Nanobody design against a bacterial MoaD family protein

Target, a MoaD family protein: MLIKYFADVRQLSGCEDQPWTKAAPTLRELLEGLGAQHGAGFRERVFSGQELSPTIIILVNGHHVAHLQGLQTKLGPEDTVAIFPMVAGG

Starting nanobody (both chains numbered sequentially): EVQLVESGGGLVQPGGSLRLSCTASGMIPNVLLWGWYRQAPGNQRELAATISFEGVTSYADSVKGRFTISRDKNTVYLQMNSLKPEDTAVYYCHLVREPNSDLVYNYWGQGTQVTVSS

Here is the predicted structure of the unmutated complex.
């Protein structure tokens, strides 16, 4: 699967695009694996406690995860996951 | 700078239809996501529908099959059919764009009232 990072999430990951070939049957397990790789700053950015941060937008194949099963959204090897923040703008 | 202007709200009977429009002022390169939130009195704001820059649509379960989001250049539309009293809310247009690699900008419309009389 392919992970795309934007804005400050990209700075925390250190890359724009990342292939992920490890087992990640749900979004939670993916994000936990990414946090383990990128460090506590990344994990603290995407999680608020045990829940997805309300300031993070995640799309799976262009679909917003709030319209799927949130952190329990099932993932497959052909999926694209986009991760970007909600930040104040103009 | 970008400003979002919503229109198309109003009062409608149950089973009726409305078409919301949200027009962005100026050029909006690098749109990541465009969509509609709604907020009924006493409730939290809910994400009703989104369209990605690739044209992929996403809907809340409560509106699937009844609402259709679409985009034409600088305008995003929400076609709302088979309206129900529970669809009564202020509807807010929301645009997310990335003008450069380090920033993501969020823009909100002023809100447009949709009232479905019971």
């Amino acid at each position: 699967m392919l992970i795309k990072y934007f804005a400050d999430v990209r700075q925390l990951s250190g890359c724009e695009d990342q292939p992920w070939t490890k087992a990640a049957p749900t979004l939670r397990e993916l994000l936990e694996g990414l946090g383990a790789q990128h460090g506590a700053g990344f994990r603290e950015r995407v999680f608020s406690g045990q829940e997805l941060s309300p300031t993070i937008i995640i799309l799976v194949n262009g679909h917003h995860v709030a319209h799927l099963q949130g952190l329990q959204t099932k993932l497959g090897p052909e999926d694209t996951v986009a991760i970007f923040p909600m930040v104040a703008g103009g | 700078e970008v400003q979002l202007v919503e229109s198309g709200g109003g009062l409608v009977q149950p089973g009726g239809s409305l078409r919301l429009s949200c027009t962005a002022s100026g050029m909006i390169p690098n749109v990541l996501l465009w969509g509609w939130y709604r907020q009924a009195p006493g409730n939290q704001r809910e994400l009703a529908a989104t369209i990605s820059f690739e044209g992929v649509t996403s809907y809340a379960d409560s509106v699937k099959g009844r609402f259709t989001i679409s985009r034409d250049k600088n305008t995003v539309y929400l076609q709302m059919n088979s309206l129900k009293p529970e669809d009564t809310a202020v509807y807010y247009c929301h645009l997310v764009r990335e003008p450069n690699s380090d920033l993501v900008y969020n823009y909100w419309g002023q809100g447009t009232q949709v009232t479905v009389s019971s």

All structures and binding outcomes here are computed predictions, and none comes from an experiment.

Round 1 makes V56E in the binder's CDR2 and L103D in CDR3. V56 rests against target G62 and H63, while L103 only grazes target A7. Predicted affinity decreases, and the starting sequence remains the working design. The model cannot place the variant reliably, so neither new acid can be singled out.

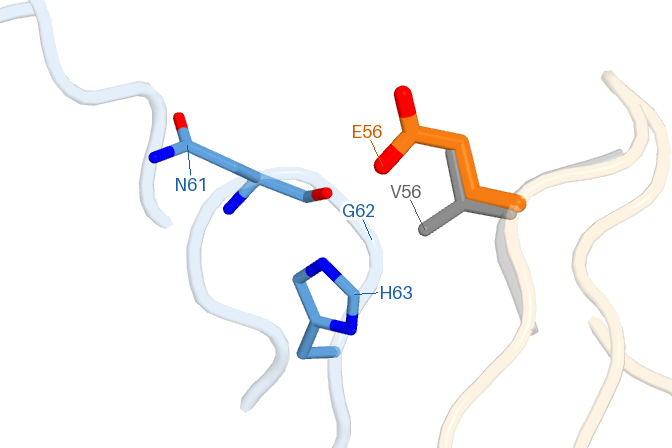
V56E overlaid on the earlier pose near target N61, G62 and H63, with the old side chain gray, the new one orange and the target blue. In every panel, a dashed line is a polar contact in that particular model; the text goes by what most predictions agree on, which may be fewer bonds.

Round 2 pairs V56H with T57Y, whose threonine hydrogen-bonds through its backbone to target H63. The pair is expected to reduce affinity and is dropped. The pose is uncertain, though the added rings may crowd the target's G62–H63 loop.

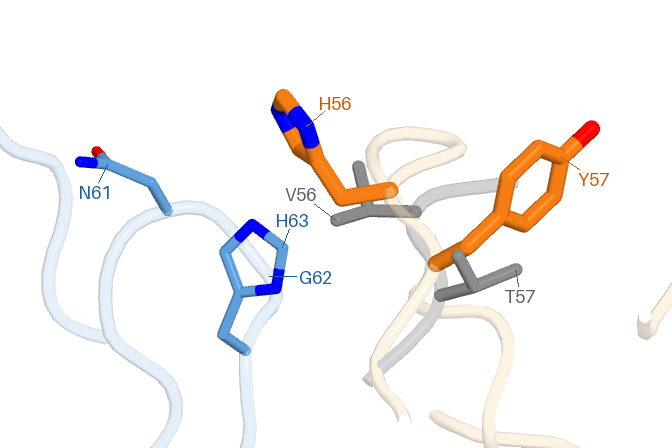
V56H and T57Y beside target N61, G62 and H63.

Round 3 tries S58W in CDR2, where the serine touches target H63 and H67 and hydrogen-bonds to H67. Predicted affinity decreases, so S58 stays. No dependable pose emerges; tryptophan probably overfills a small polar site.

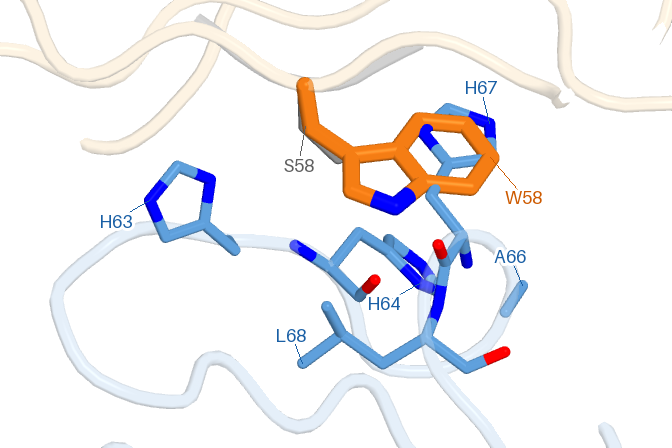
S58W overlaid on the earlier pose among target H63, H64, A66, H67 and L68.

Round 4 combines S58L with L33I in CDR1, where the leucine lies against target L59. The changes are expected to reduce affinity and are set aside. The placement is unreliable, but losing the serine hydroxyl is again a plausible cause.

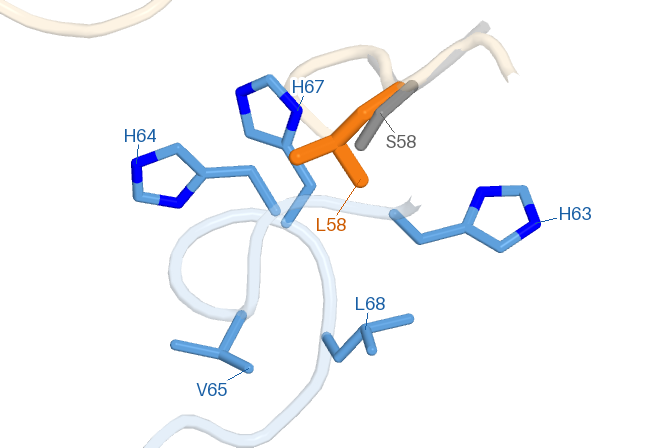
S58L overlaid on the earlier pose near target H63, H64, V65, H67 and L68.

Round 5 makes L33D and T57A, at the contacts with target L59 and H63 respectively. Predicted affinity decreases, and neither is kept. The pose is again unsettled. Alanine can still make a backbone bond, so a charge against hydrophobic L59 seems the likelier problem.

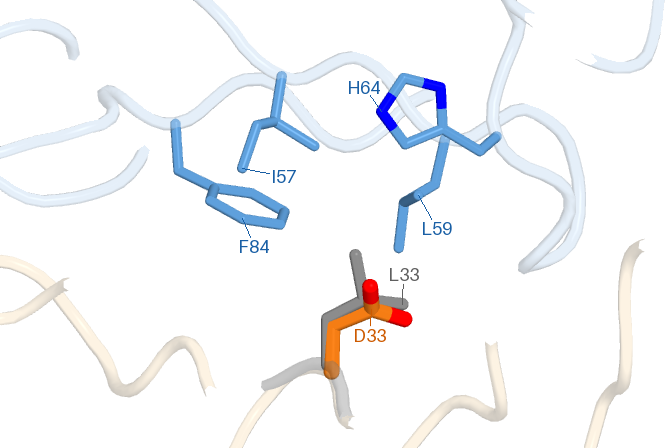
L33D overlaid on the earlier pose near target I57, L59, H64 and F84.

Round 6 brings S101R and Y107D into CDR3. The backbone of S101 hydrogen-bonds to target R10, and Y107 has no lasting target contact. The pair is expected to enhance affinity and enters the working design. R101 keeps the backbone bond and adds a salt bridge to target E16, which may outweigh repulsion from R10. D107 makes no steady contact but could still contribute. Binder H94 gains contact with target M86, while binder N106 loses its bond to target V87.

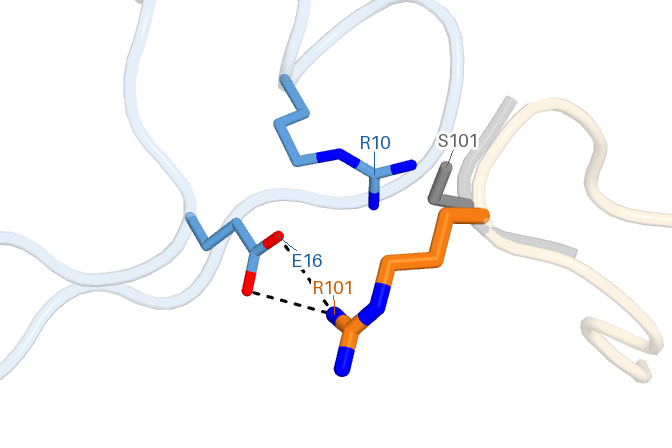
S101R with target R10 and E16.

Round 7 makes L32W, at the CDR1 leucine touching target F6 and F84, and R101S, at the arginine paired with target E16. Predicted affinity decreases sharply, and both are discarded. With no trustworthy pose, crowding by tryptophan and loss of the salt bridge are both possible causes.

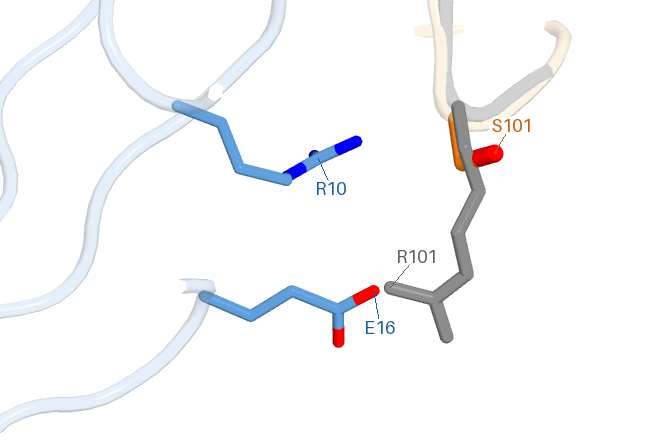
R101S with target R10 and E16.

Round 8 tests V96T and L103G in CDR3, where V96 meets target F84 and L103 brushes target A7. This is expected to reduce affinity, so the working design stands. Both contacts persist, although binder R101 sits less snugly against target E16. A hydroxyl may suit the aromatic surface poorly, or glycine may loosen the loop.

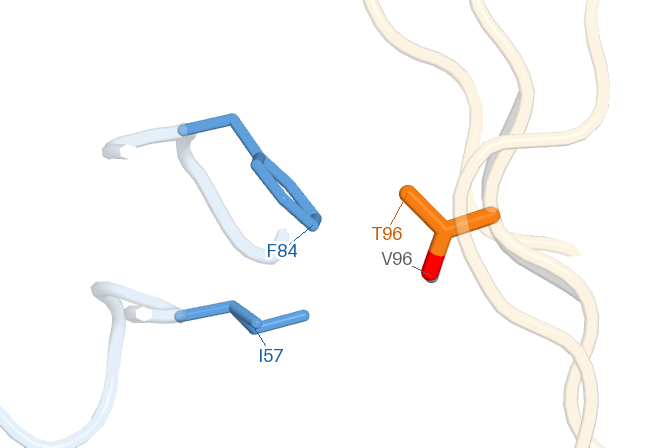
V96T beside target I57 and F84.

Round 9 combines L32W, against target F6 and F84, with Y59F in CDR2, where the backbone bonds to target H67. Predicted affinity decreases steeply, and the pair is dropped. The pose is unresolved, but phenylalanine retains the backbone groups, and the change shared with round 7 points to an oversized W32.

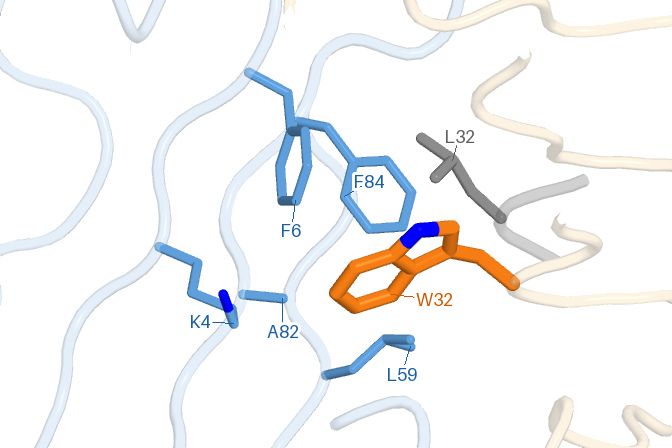
L32W among target K4, F6, L59, A82 and F84.

Round 10 makes R101K, at the contact with target R10 and E16, and D102N, whose aspartate now only skims target A7, R10 and Q11. Predicted affinity is essentially unchanged, and neither is adopted. K101 keeps the salt bridge but not the R10 bond, and N102 remains peripheral. Binder E98 loses its bond to target A7, perhaps offset by binder W108 reaching target G89.

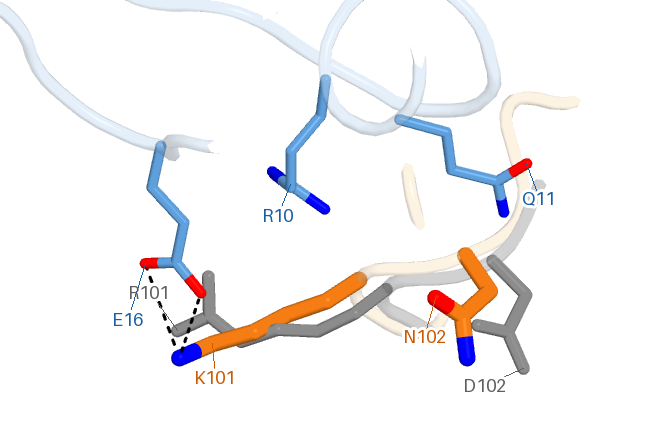
R101K and D102N with target R10, Q11 and E16.

Round 11 tries H94I, at the CDR3 histidine touching target M86, with R101Y at the E16 salt bridge. Predicted affinity holds level, so the working design stays. I94 hardly reaches M86, and Y101 leaves E16 to lie along target R10. Binder N106 regains its bond to target V87, and binder W108 meets target G89. The salt bridge therefore looks replaceable.

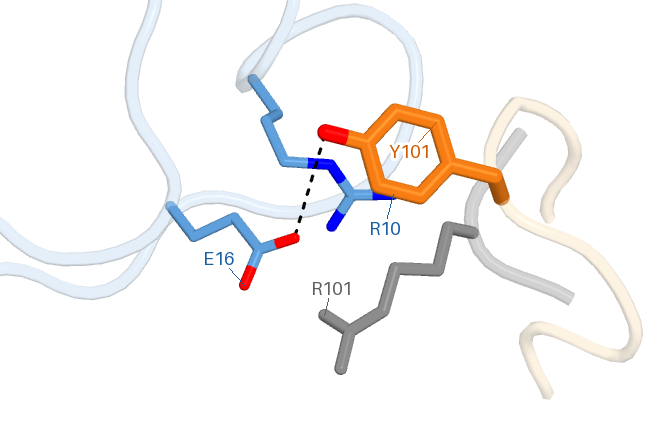
R101Y with target R10 and E16.

Round 12 makes S52D in CDR2, where the serine touches target G62, and D102Y, at the loose contact with target A7, R10 and Q11. Predicted affinity increases, and both carry forward. D52 contacts target L59, Y102 lies against Q11, and binder F53 reaches target F6. Binder V56 and S58 pack less against target H63 and H67 respectively. The new aromatic contacts may explain the gain, though the changes are not tested separately.

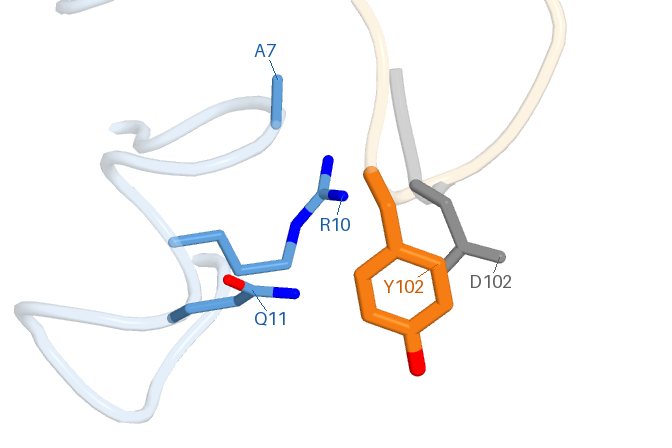
D102Y near target A7, R10 and Q11.

Round 13 pairs V56K, next to target G62, with N106S in CDR3. N106 touches target M86 and V87 and again bonds to the V87 backbone. The pair is expected to enhance affinity greatly and joins the working design. K56 still meets G62, S106 bonds to the M86 backbone, and binder V104 settles against M86 and V87. The smaller serine may let the loop close in, but lysine could share the credit.

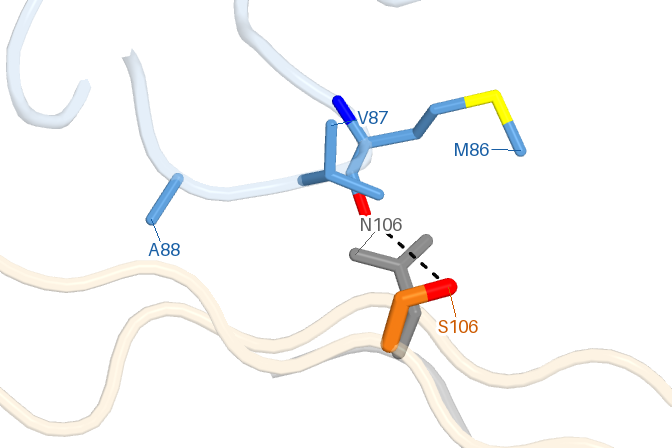
N106S beside target M86, V87 and A88.

Round 14 tests L32N, against target F6 and F84, with S58T. S58 now touches target H63 and hydrogen-bonds to H67 and the H64 backbone. Predicted affinity decreases sharply, and both are rejected. The model finds no convincing pose; an amide may suit the aromatic patch poorly, and threonine's methyl may crowd the histidines.

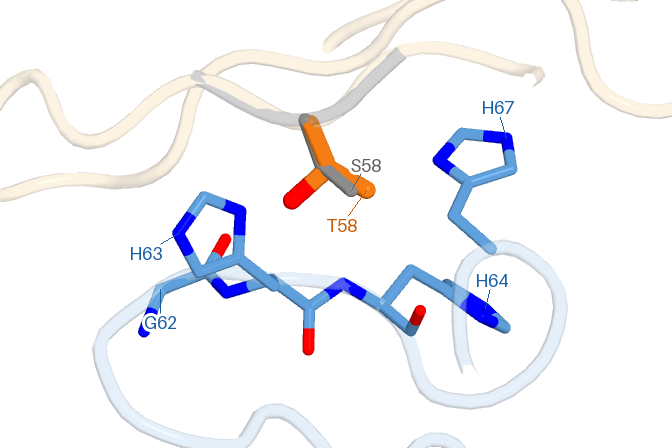
S58T overlaid on the earlier pose near target G62, H63, H64 and H67.

Round 15 makes L32M alone, at the same contact with target F6 and F84. It is expected to reduce affinity greatly, so L32 stays. Methionine reaches both rings, yet binder F53 loses target F6 and A82, and binder V104 loses target M86. Leucine's branched shape appears to matter for the surrounding fit.

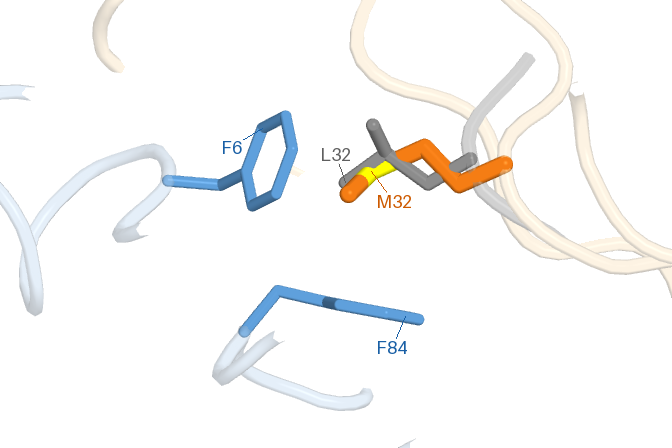
L32M against target F6 and F84.

Round 16 makes Y105A, at a CDR3 tyrosine with no stable target contact. Predicted affinity increases, and the working design takes the change. Alanine has no steady contact either, but binder Y102 gains a backbone bond with target D8, and binder W108 replaces V104 against target M86. The benefit is probably indirect, through a resettling of the loop.

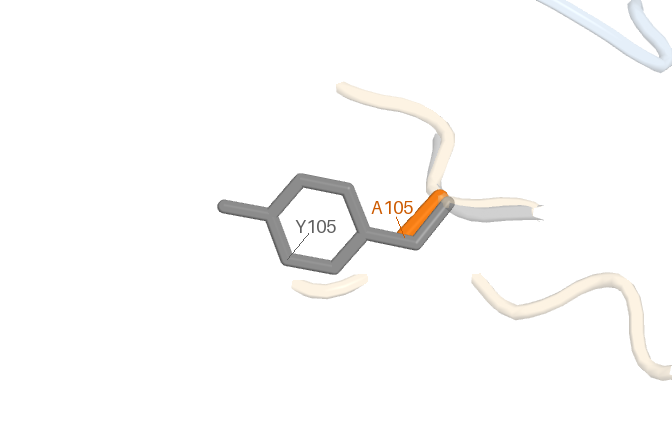
Y105A, with no target residue close enough to draw.

Round 17 combines S58T, at the serine bonded to target H64 and H67, with L103M, whose leucine grazes target A7. Predicted affinity decreases steeply, and neither is kept. The pose is too uncertain to read, but S58T recurs from round 14, suggesting little room for even a methyl.

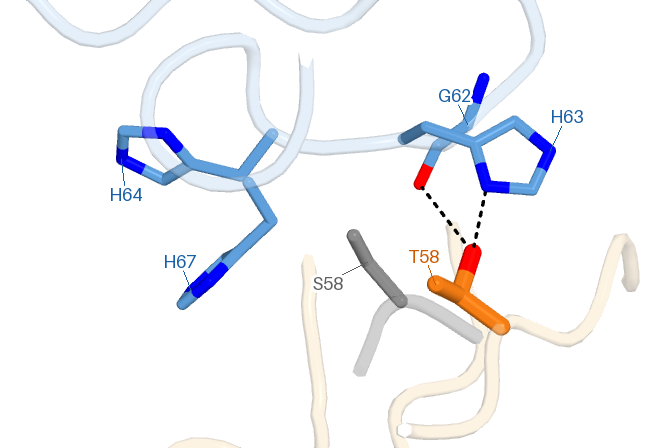
S58T beside target G62, H63, H64 and H67.

The best design overall comes from round 16 and carries S52D, V56K, S101R, D102Y, Y105A, N106S and Y107D. Its modelled interface is confident, and its predicted affinity is far above that of the start.

Final sequence: EVQLVESGGGLVQPGGSLRLSCTASGMIPNVLLWGWYRQAPGNQRELAATIDFEGKTSYADSVKGRFTISRDKNTVYLQMNSLKPEDTAVYYCHLVREPNRYLVASDWGQGTQVTVSS

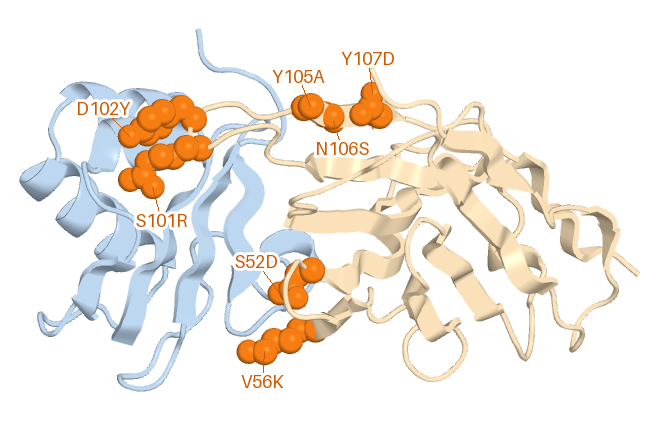
The final complex, with the target pale blue, the binder pale orange and the changed side chains as orange spheres.

The predictions favor hydrophobic cover for the target's strand surface around F6, I57, L59 and F84, supplied by binder L32, L33, F53 and V96. Position 32 prefers leucine even to methionine. The target's H63, H64 and H67 favor a small hydrogen-bonding serine at binder 58, supported by L47 and the backbones of Y59 and A60.

Around target R10, the favored arrangement is a salt bridge from binder E98, tyrosine at 102, and arginine at 101, where lysine or tyrosine also appears tolerated. Near target M86 and V87, it is a hydrophobic V104 with small residues at 105 and 106. Aspartate at 52 and lysine at 56 are favored as parts of their pairs. The predictions argue against enlarging S58 or replacing L32 and, less firmly because those changes come in pairs, against polar side chains at 33 or 96.